# Reading a Binder Interface, One Swap at a Time

The target is a lactoylglutathione lyase family protein from *Methanolobus*.

Target sequence: MATFVHIDIPTDNLERSKKFYSELFGWTFEKPFPDMEYYIFATKDLEGNEGIAGGMGNREEPGQSVTNFIEVPSLDEYIKKIKAAGGKVSEPMPVPGMGYLSMCEDTEGNGFGIWEGNPDAK

Starting binder: MTNMEKLKELGKILDENAGKEVKIPPEFSFDMDKEKEEYEKVKHIIFYLLYRHYRRLRRRRRRLRQ

Folding the sequences together gives this model.
Amino acid sequence: MATFVHIDIPTDNLERSKKFYSELFGWTFEKPFPDMEYYIFATKDLEGNEGIAGGMGNREEPGQSVTNFIEVPSLDEYIKKIKAAGGKVSEPMPVPGMGYLSMCEDTEGNGFGIWEGNPDAK
Amino acid sequence: MTNMEKLKELGKILDENAGKEVKIPPEFSFDMDKEKEEYEKVKHIIFYLLYRHYRRLRRRRRRLRQ
């Protein structure tokens, strides 16, 4: 069973979006670099436990929408499964010491990512 | 280099090579023997940087087909 590890939300005004989500839903935001137009956000569920987190960055093209990232146990296995189910998958992008990322499309044309955490990634 | 320094440098490399394929050098291996909070922060930034770069690649490839 696999679930989301990151939700990427594009915005046309970072401070306006941060205000919207923080005031309505209590999300907290961190700007990791002062010169990067990007916030990481954290959420909590209704019991106060850690919820799904993600990031907010500037929209780079019209129509860019929310993009979900799913952590899977094996990227190679899920690439095959996604293709067999009618989806599309990019070549894996290695992140040395950390894992592998692929960008996908589902049967409906919605983009999403899959990630395999792997400390041995090269 | 710290993980955060590596991320800042990666961001520069990706910006300088927007629309071109980039392989993260093996010497940029991230040190994940850190606290859970740092691991998660590094991971979120990686998703942003690589996804943005992927979109820039797709846009360039779409143009080249036309």
């Amino acid at each position: 069973m696999a679930t989301f590890v990151h939700i990427d939300i594009p915005t046309d005004n970072l401070e306006r979006s941060k205000k919207f989500y923080s005031e309505l839903f209590g999300w907290t935001f961190e700007k990791p670099f002062p010169d990067m137009e990007y916030y990481i956000f954290a959420t909590k569920d209704l019991e106060g436990n850690e919820g799904i987190a993600g990031g907010m960055g500037n929209r780079e093209e019209p129509g860019q929408s929310v993009t979900n990232f799913i952590e899977v146990p094996s990227l190679d296995e899920y690439i095959k499964k996604i293709k067999a189910a009618g989806g599309k998958v990019s070549e894996p992008m290695p992140v040395p010491g950390m894992g592998y990322l692929s960008m996908c499309e589902d049967t409906e044309g919605n983009g999403f990512g899959i990630w395999e955490g792997n400390p041995d990634a090269k | 280099m710290t993980n955060m320094e590596k991320l800042k440098e990666l961001g520069k490399i990706l910006d300088e090579n927007a629309g071109k394929e980039v392989k993260i050098p093996p010497e940029f291996s991230f040190d994940m023997d850190k606290e859970k909070e740092e691991y998660e922060k590094v991971k979120h930034i990686i998703f942003y940087l690589l996804y943005r770069h992927y979109r820039r690649l797709r846009r360039r490839r779409r143009r080249l087909r036309q």

No binding was measured here: the structures and the effects of every swap alike are computed by a structure prediction model.

## Helix 1 and the outer face of helix 2

The first round is M4→Y. M4 sits on the binder's first helix, where its flexible, nonpolar side chain rests against F33 in a loop of the target. Introducing M4→Y into the binder is predicted to leave its affinity for the target about where it was, so the starting design remains the parent. Y4 still packs against F33. Both side chains offer the phenylalanine a largely nonpolar surface, which probably explains why the exchange is neutral.

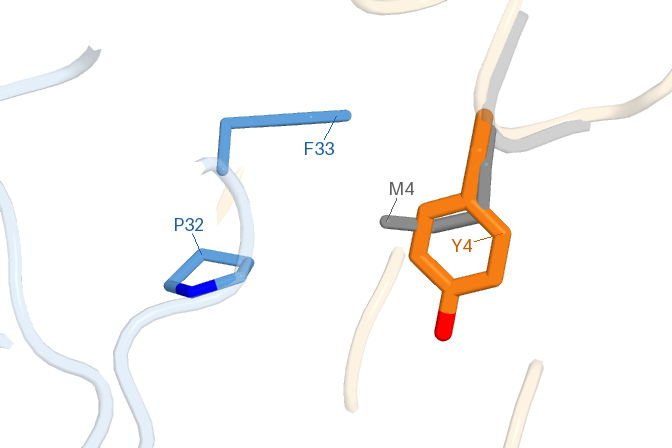
M4→Y in close-up, with the old side chain in gray, the new one in orange and the target's P32 and F33 in blue. The close-ups each come from a single predicted structure, whose polar contacts are dashed; the text follows the consensus of the predictions, so the two can differ.

Next comes R55→Y, far along the binder's second helix. In the parent, R55 lies against E61 and Q64 of the target and forms a salt bridge with E61. Binding to the target under R55→Y is predicted to be impaired, and the swap is dropped. Y55 packs on E60 and E61, but it has no positive charge to pair with either. Losing that charge next to two acids is the likely cost. Binder residue Y51 does gain a hydrogen bond to the target's Q64, evidently not enough to compensate.

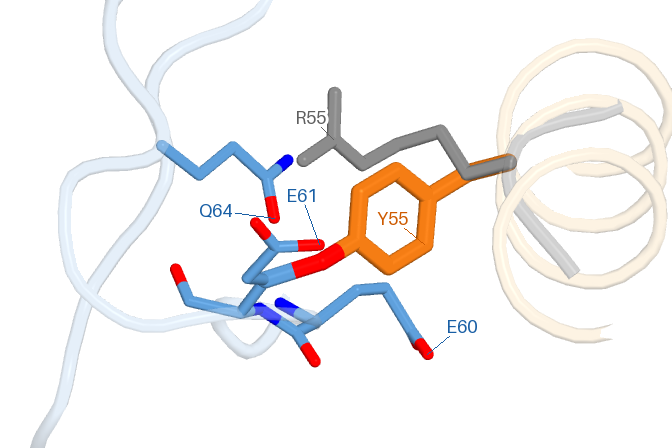
R55→Y in close-up, with the target's E60, E61 and Q64.

The following round returns to helix 1 with K8→I. K8 lays the carbon-rich part of its side chain on the target's F33 and has no charged partner in the parent. The K8→I form of the binder is expected to grip the target just as tightly, give or take, and the parent stands. I8 also packs on F33. Since the lysine's charge was unpaired, giving it up probably costs little.

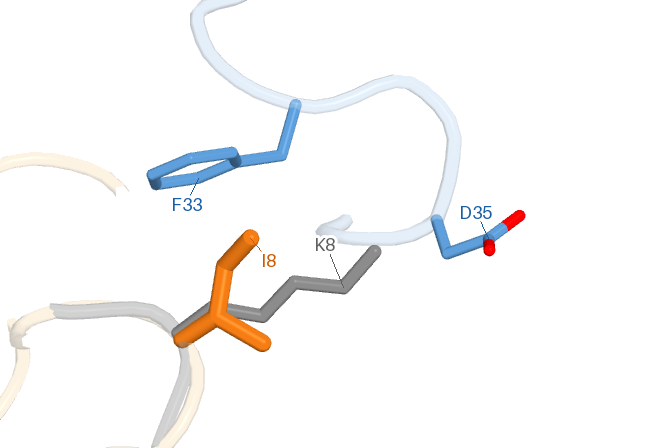
K8→I in close-up, with the target's F33 and D35.

L49→K tests a residue at the edge of helix 2. L49 makes only glancing contact with the target's M36. The L49→K variant shows essentially unchanged predicted binding, and it is not carried forward. K49 grazes M36 just as lightly. A side chain with so little contact probably has little influence, whether it is greasy or charged. Nearby, the salt bridge to the target's E60 passes from the binder's R56 to its R52, and M4 picks up contact with P32.

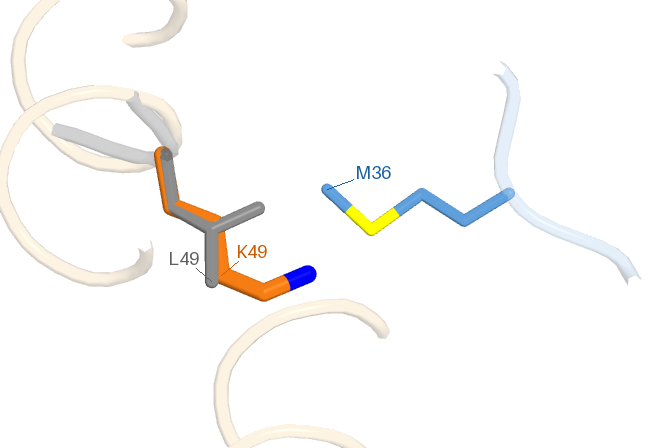
L49→K in close-up, with the target's M36.

## The middle of helix 2 and the loop before it

L50→F enlarges a nonpolar side chain on helix 2. In the parent, L50 packs on L101 of the target. With L50→F in place, the binder is predicted to underperform the parent, so leucine stays. F50 actually touches more of the target, reaching M93 as well as L101, so the contacts alone don't account for the loss. One possibility is that the bulkier ring fits less comfortably in this space.

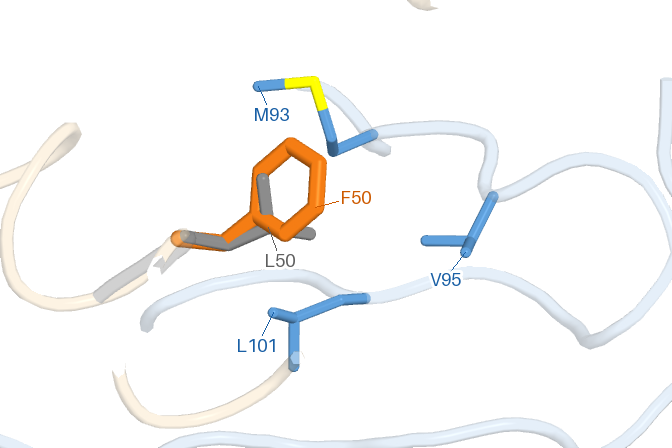
L50→F in close-up, with the target's M93, V95 and L101.

S29→T moves to the loop between the binder's helices. S29 packs on the target's P96, and its side chain hydrogen-bonds to the backbone of G97. In the S29→T variant, the bond with the target is modelled as about as strong as in the parent, which is kept. T29 still packs on P96 but no longer makes the hydrogen bond to G97. Elsewhere, the binder's K8 forms a salt bridge with the target's D35. That new pairing may offset the lost hydrogen bond, or the hydrogen bond may have mattered little; this round can't separate the two.

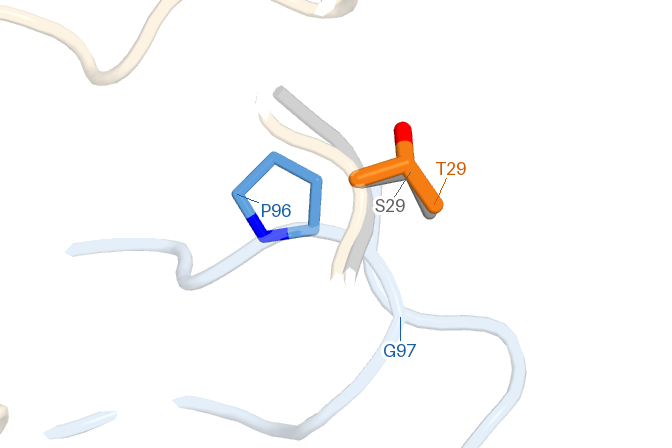
S29→T in close-up, with the target's P96 and G97.

I45→E puts an acid where the parent has a greasy side chain. I45, on helix 2, packs against P32, F33 and I40 of the target. Introducing I45→E into the binder is predicted to lower its affinity for the target, and the swap is discarded. E45 only skims P32, F33 and Y38. A negative charge is poorly suited to nonpolar surroundings, which is the likely reason. Neighboring contacts also thin out: the binder's K43 leaves W115, its Y48 leaves M36, and the hydrogen bond from H44's backbone to the target's Y38 disappears.

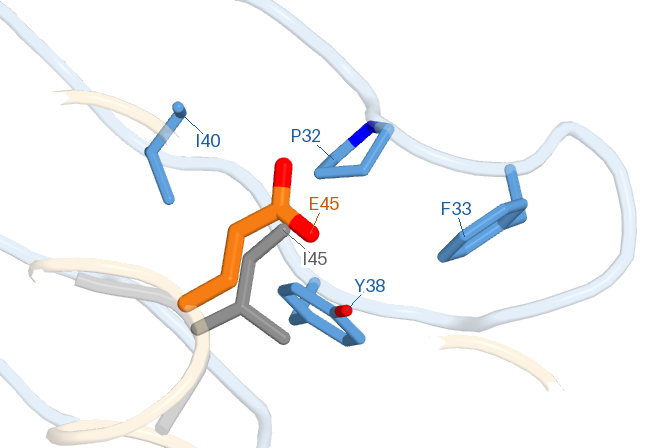
I45→E in close-up, with the target's P32, F33, Y38 and I40.

The next position along the helix is I46, which packs on V95 of the target. The swap is I46→W, from a compact nonpolar side chain to the largest one available. Binding to the target under I46→W is predicted to be severely impaired, and the parent keeps its isoleucine. W46 still packs on V95 and adds M98, so its own contacts don't look poor. Its size is the likelier problem, because contacts around it are lost: the binder's I24 comes away from V95, and both H44 and I45 come away from I40.

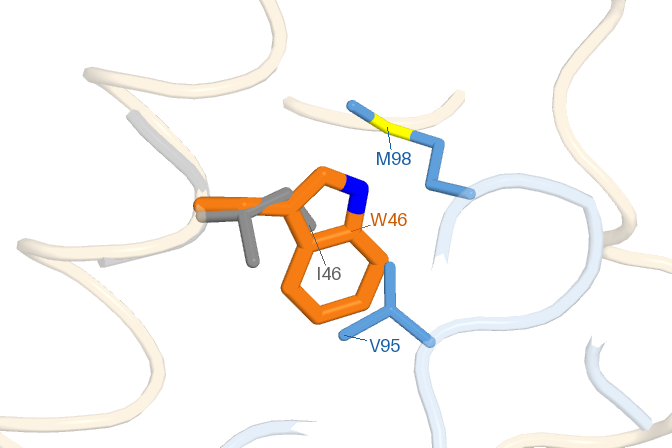
I46→W in close-up, with the target's V95 and M98.

## From E50 to W115

K36→Y is set near the start of helix 2, where K36 forms a salt bridge with the target's E50. The K36→Y form of the binder is predicted to grip the target about as tightly as the parent, which remains in place. Y36 keeps hold of E50 in a different way, packing on it and forming a hydrogen bond. The full charge pair was probably adding little at this spot.

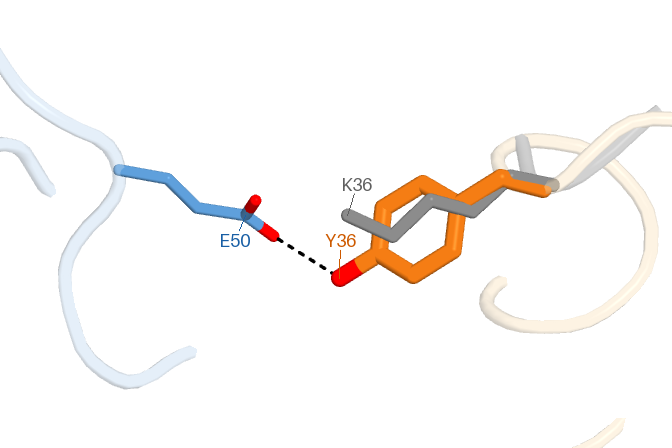
K36→Y in close-up, with the target's E50.

F47→Y adds a single hydroxyl group to a residue at the heart of the interface. F47 packs on V5, H6, F69, L101 and W115 of the target. The F47→Y variant shows broadly unchanged predicted binding, and phenylalanine is retained. Y47 holds on to V5, H6, F69 and W115 but loses L101. Because the aromatic ring and most of its contacts remain, the added polarity is probably tolerated.

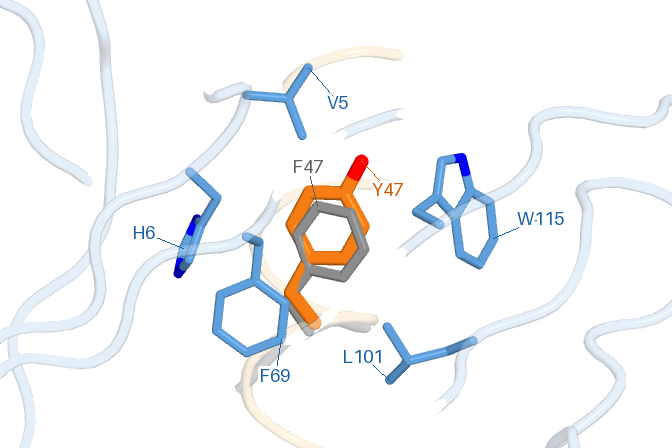
F47→Y in close-up, with the target's V5, H6, F69, L101 and W115.

The same position is tried again with F47→V, which removes the ring altogether. The parent still has F47 and its five target contacts. With F47→V in place, the binder is predicted to match the parent, near enough, and the swap is not adopted. V47 is smaller and touches only H6, F69 and W115. The binder's neighboring I46 now reaches M98 and W115, which may make up for some of the missing bulk. Taken with F47→Y, this suggests the site accepts more than one mostly nonpolar shape.

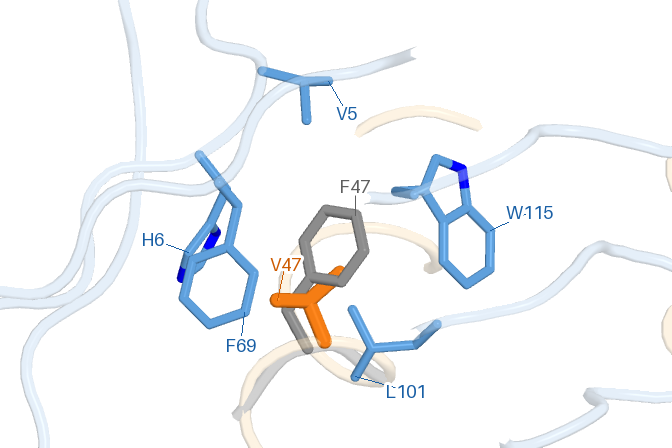
F47→V in close-up, with the target's V5, H6, F69, L101 and W115.

K36→E revisits the position facing the target's E50, this time reversing the charge. In the parent, K36 still has its salt bridge there. In the K36→E variant, the bond with the target is computed to be about as strong as in the parent, and the swap goes no further. E36 makes no lasting contact with the target, as might be expected of one acid near another. Together with K36→Y, the result suggests that the link to E50 contributes little, although a new salt bridge between the binder's K8 and the target's D35 could be helping here.

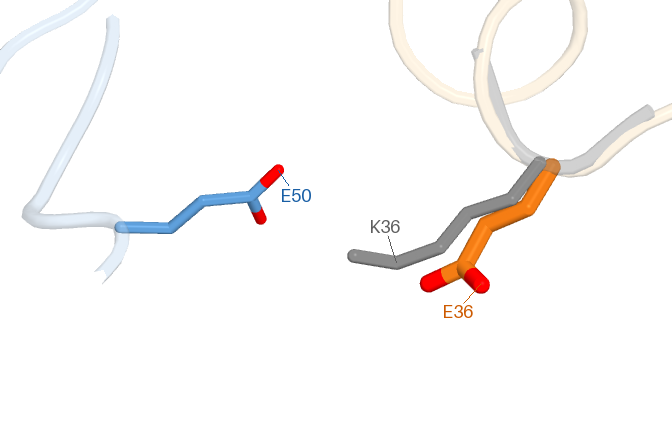
K36→E in close-up, with the target's E50.

K43→R exchanges one positive side chain for another in the middle of helix 2. K43 packs on M98 and W115 of the target but has no acidic partner. Introducing K43→R into the binder is predicted to raise its affinity for the target, and the swap is carried forward: the parent now has R43. The arginine keeps both earlier contacts, adds V5, and forms a salt bridge with E71. Pairing a previously unmatched charge is the likely source of the gain. The binder's Y39 also gains a hydrogen bond to W115, which may contribute.

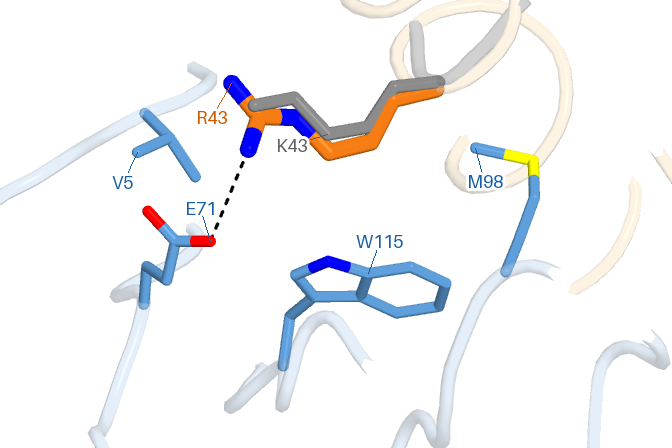
K43→R in close-up, with the target's V5, E71, M98 and W115.

## The loop again, and the far turns of helix 2

P26→L is made in the new parent, in the loop ahead of helix 2. P26 scarcely meets the target, coming near only P96. Binding to the target under P26→L is predicted to be improved, so L26 joins R43 in the parent. The leucine itself touches P96 no more than the proline did. What changes is the loop around it: the binder's F28 takes over from F30 both the packing on V95 and the backbone-to-backbone hydrogen bond with P96, while E27 replaces S29 in packing on P96. Proline restricts the backbone, so removing it may let the loop settle differently.

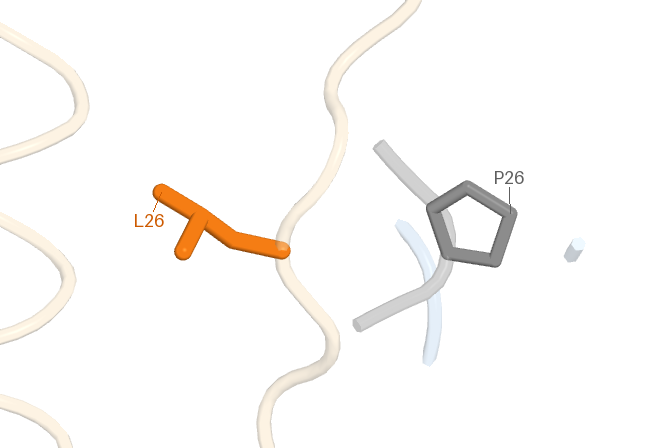
P26→L in close-up, with the old binder laid onto the new pose and no target residue near enough to be drawn.

R58→I removes a charge from the later part of helix 2. R58 forms a salt bridge with the target's E105. The R58→I form of the binder is predicted to grip the target roughly as tightly as the parent, which keeps its arginine. I58 makes no stable contact with the target, and the binder's R62 also lets go of E61. The bridge to E105 was therefore probably worth little in this model.

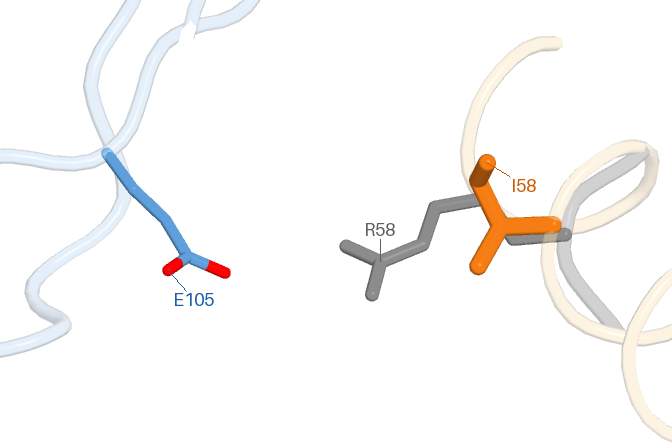
R58→I in close-up, with the target's E105.

Y48→H concerns a residue on helix 2 that packs on the target's Y38. The Y48→H variant shows more or less unchanged predicted binding, and the parent stands. H48 also packs on Y38, so one aromatic ring replaces another, a likely reason for the small effect. Some nearby contacts do shift: H44 and I45 leave I40 while K41 moves onto it, and H44's backbone gives up its hydrogen bond to Y38.

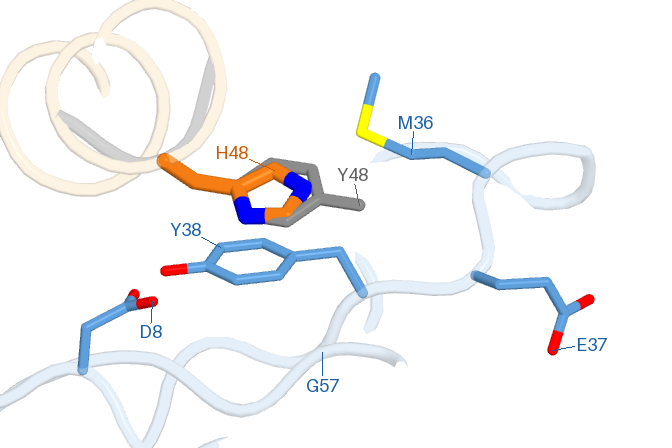
Y48→H in close-up, with the target's D8, M36, E37, Y38 and G57.

Y54→P replaces a large aromatic side chain with proline, within helix 2. Y54 packs on S90, M93 and M103 of the target. With Y54→P in place, the binder is predicted to underperform the parent, and tyrosine stays. P54 has no lasting contact with the target. The loss of the ring's contacts is a likely cause, but proline also disrupts helices, and this swap can't tell the two effects apart.

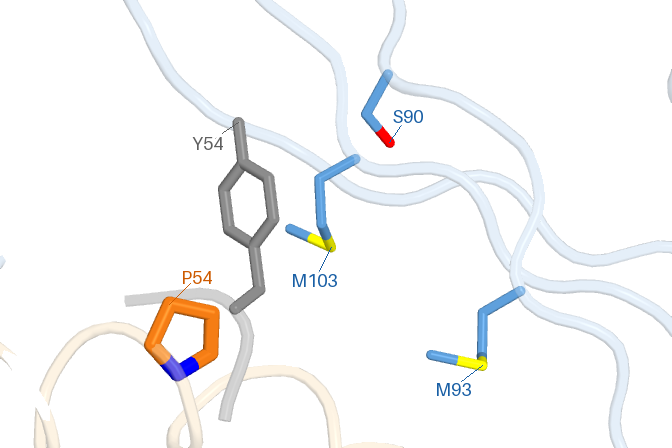
Y54→P in close-up, with the target's S90, M93 and M103.

## The best design

The best design is the starting binder with two swaps, K43→R and P26→L. It is predicted to bind far better than the start, and the model is confident in its interface.

Best binder sequence: MTNMEKLKELGKILDENAGKEVKIPLEFSFDMDKEKEEYEKVRHIIFYLLYRHYRRLRRRRRRLRQ

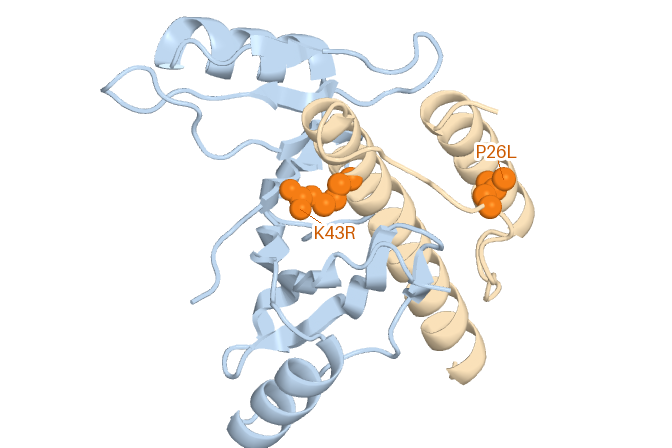
The whole complex, with the target in pale blue, the binder in pale orange and the side chains that differ from the start as orange spheres.

## What this target wants from a binder

The predictions favor a long helix with a nonpolar face, flanked by well-placed positive charges. Along that face, I45 meets P32 and I40, I46 meets V95, and L50 meets M93 and L101. Position 45 should avoid a negative charge, and position 46 should avoid the bulk of tryptophan. Leucine is preferred to phenylalanine at 50, though the contacts leave the reason open. Position 47 is more forgiving: phenylalanine, tyrosine and valine all come out about equal.

Charge pays off in some places and not in others. Arginine at 43, beside E71 and W115, is favored over lysine, and arginine at 55, near E60 and E61, over tyrosine. By contrast, the salt bridges from position 36 to E50 and from position 58 to E105 appear dispensable, so an acid on the target isn't by itself a reason to spend a charge.

Tyrosine at 54 suits the S90, M93 and M103 surface, and proline there is best avoided. In the loop, leucine is favored over proline at 26, apparently through how F28 and its neighbors meet V95 and P96 rather than through its own contacts. Positions 4, 8, 29, 48 and 49 tolerated the swaps tried, which leaves some freedom there. Y51, which contacts T67, F69 and M103, was never varied, so its importance remains an open question.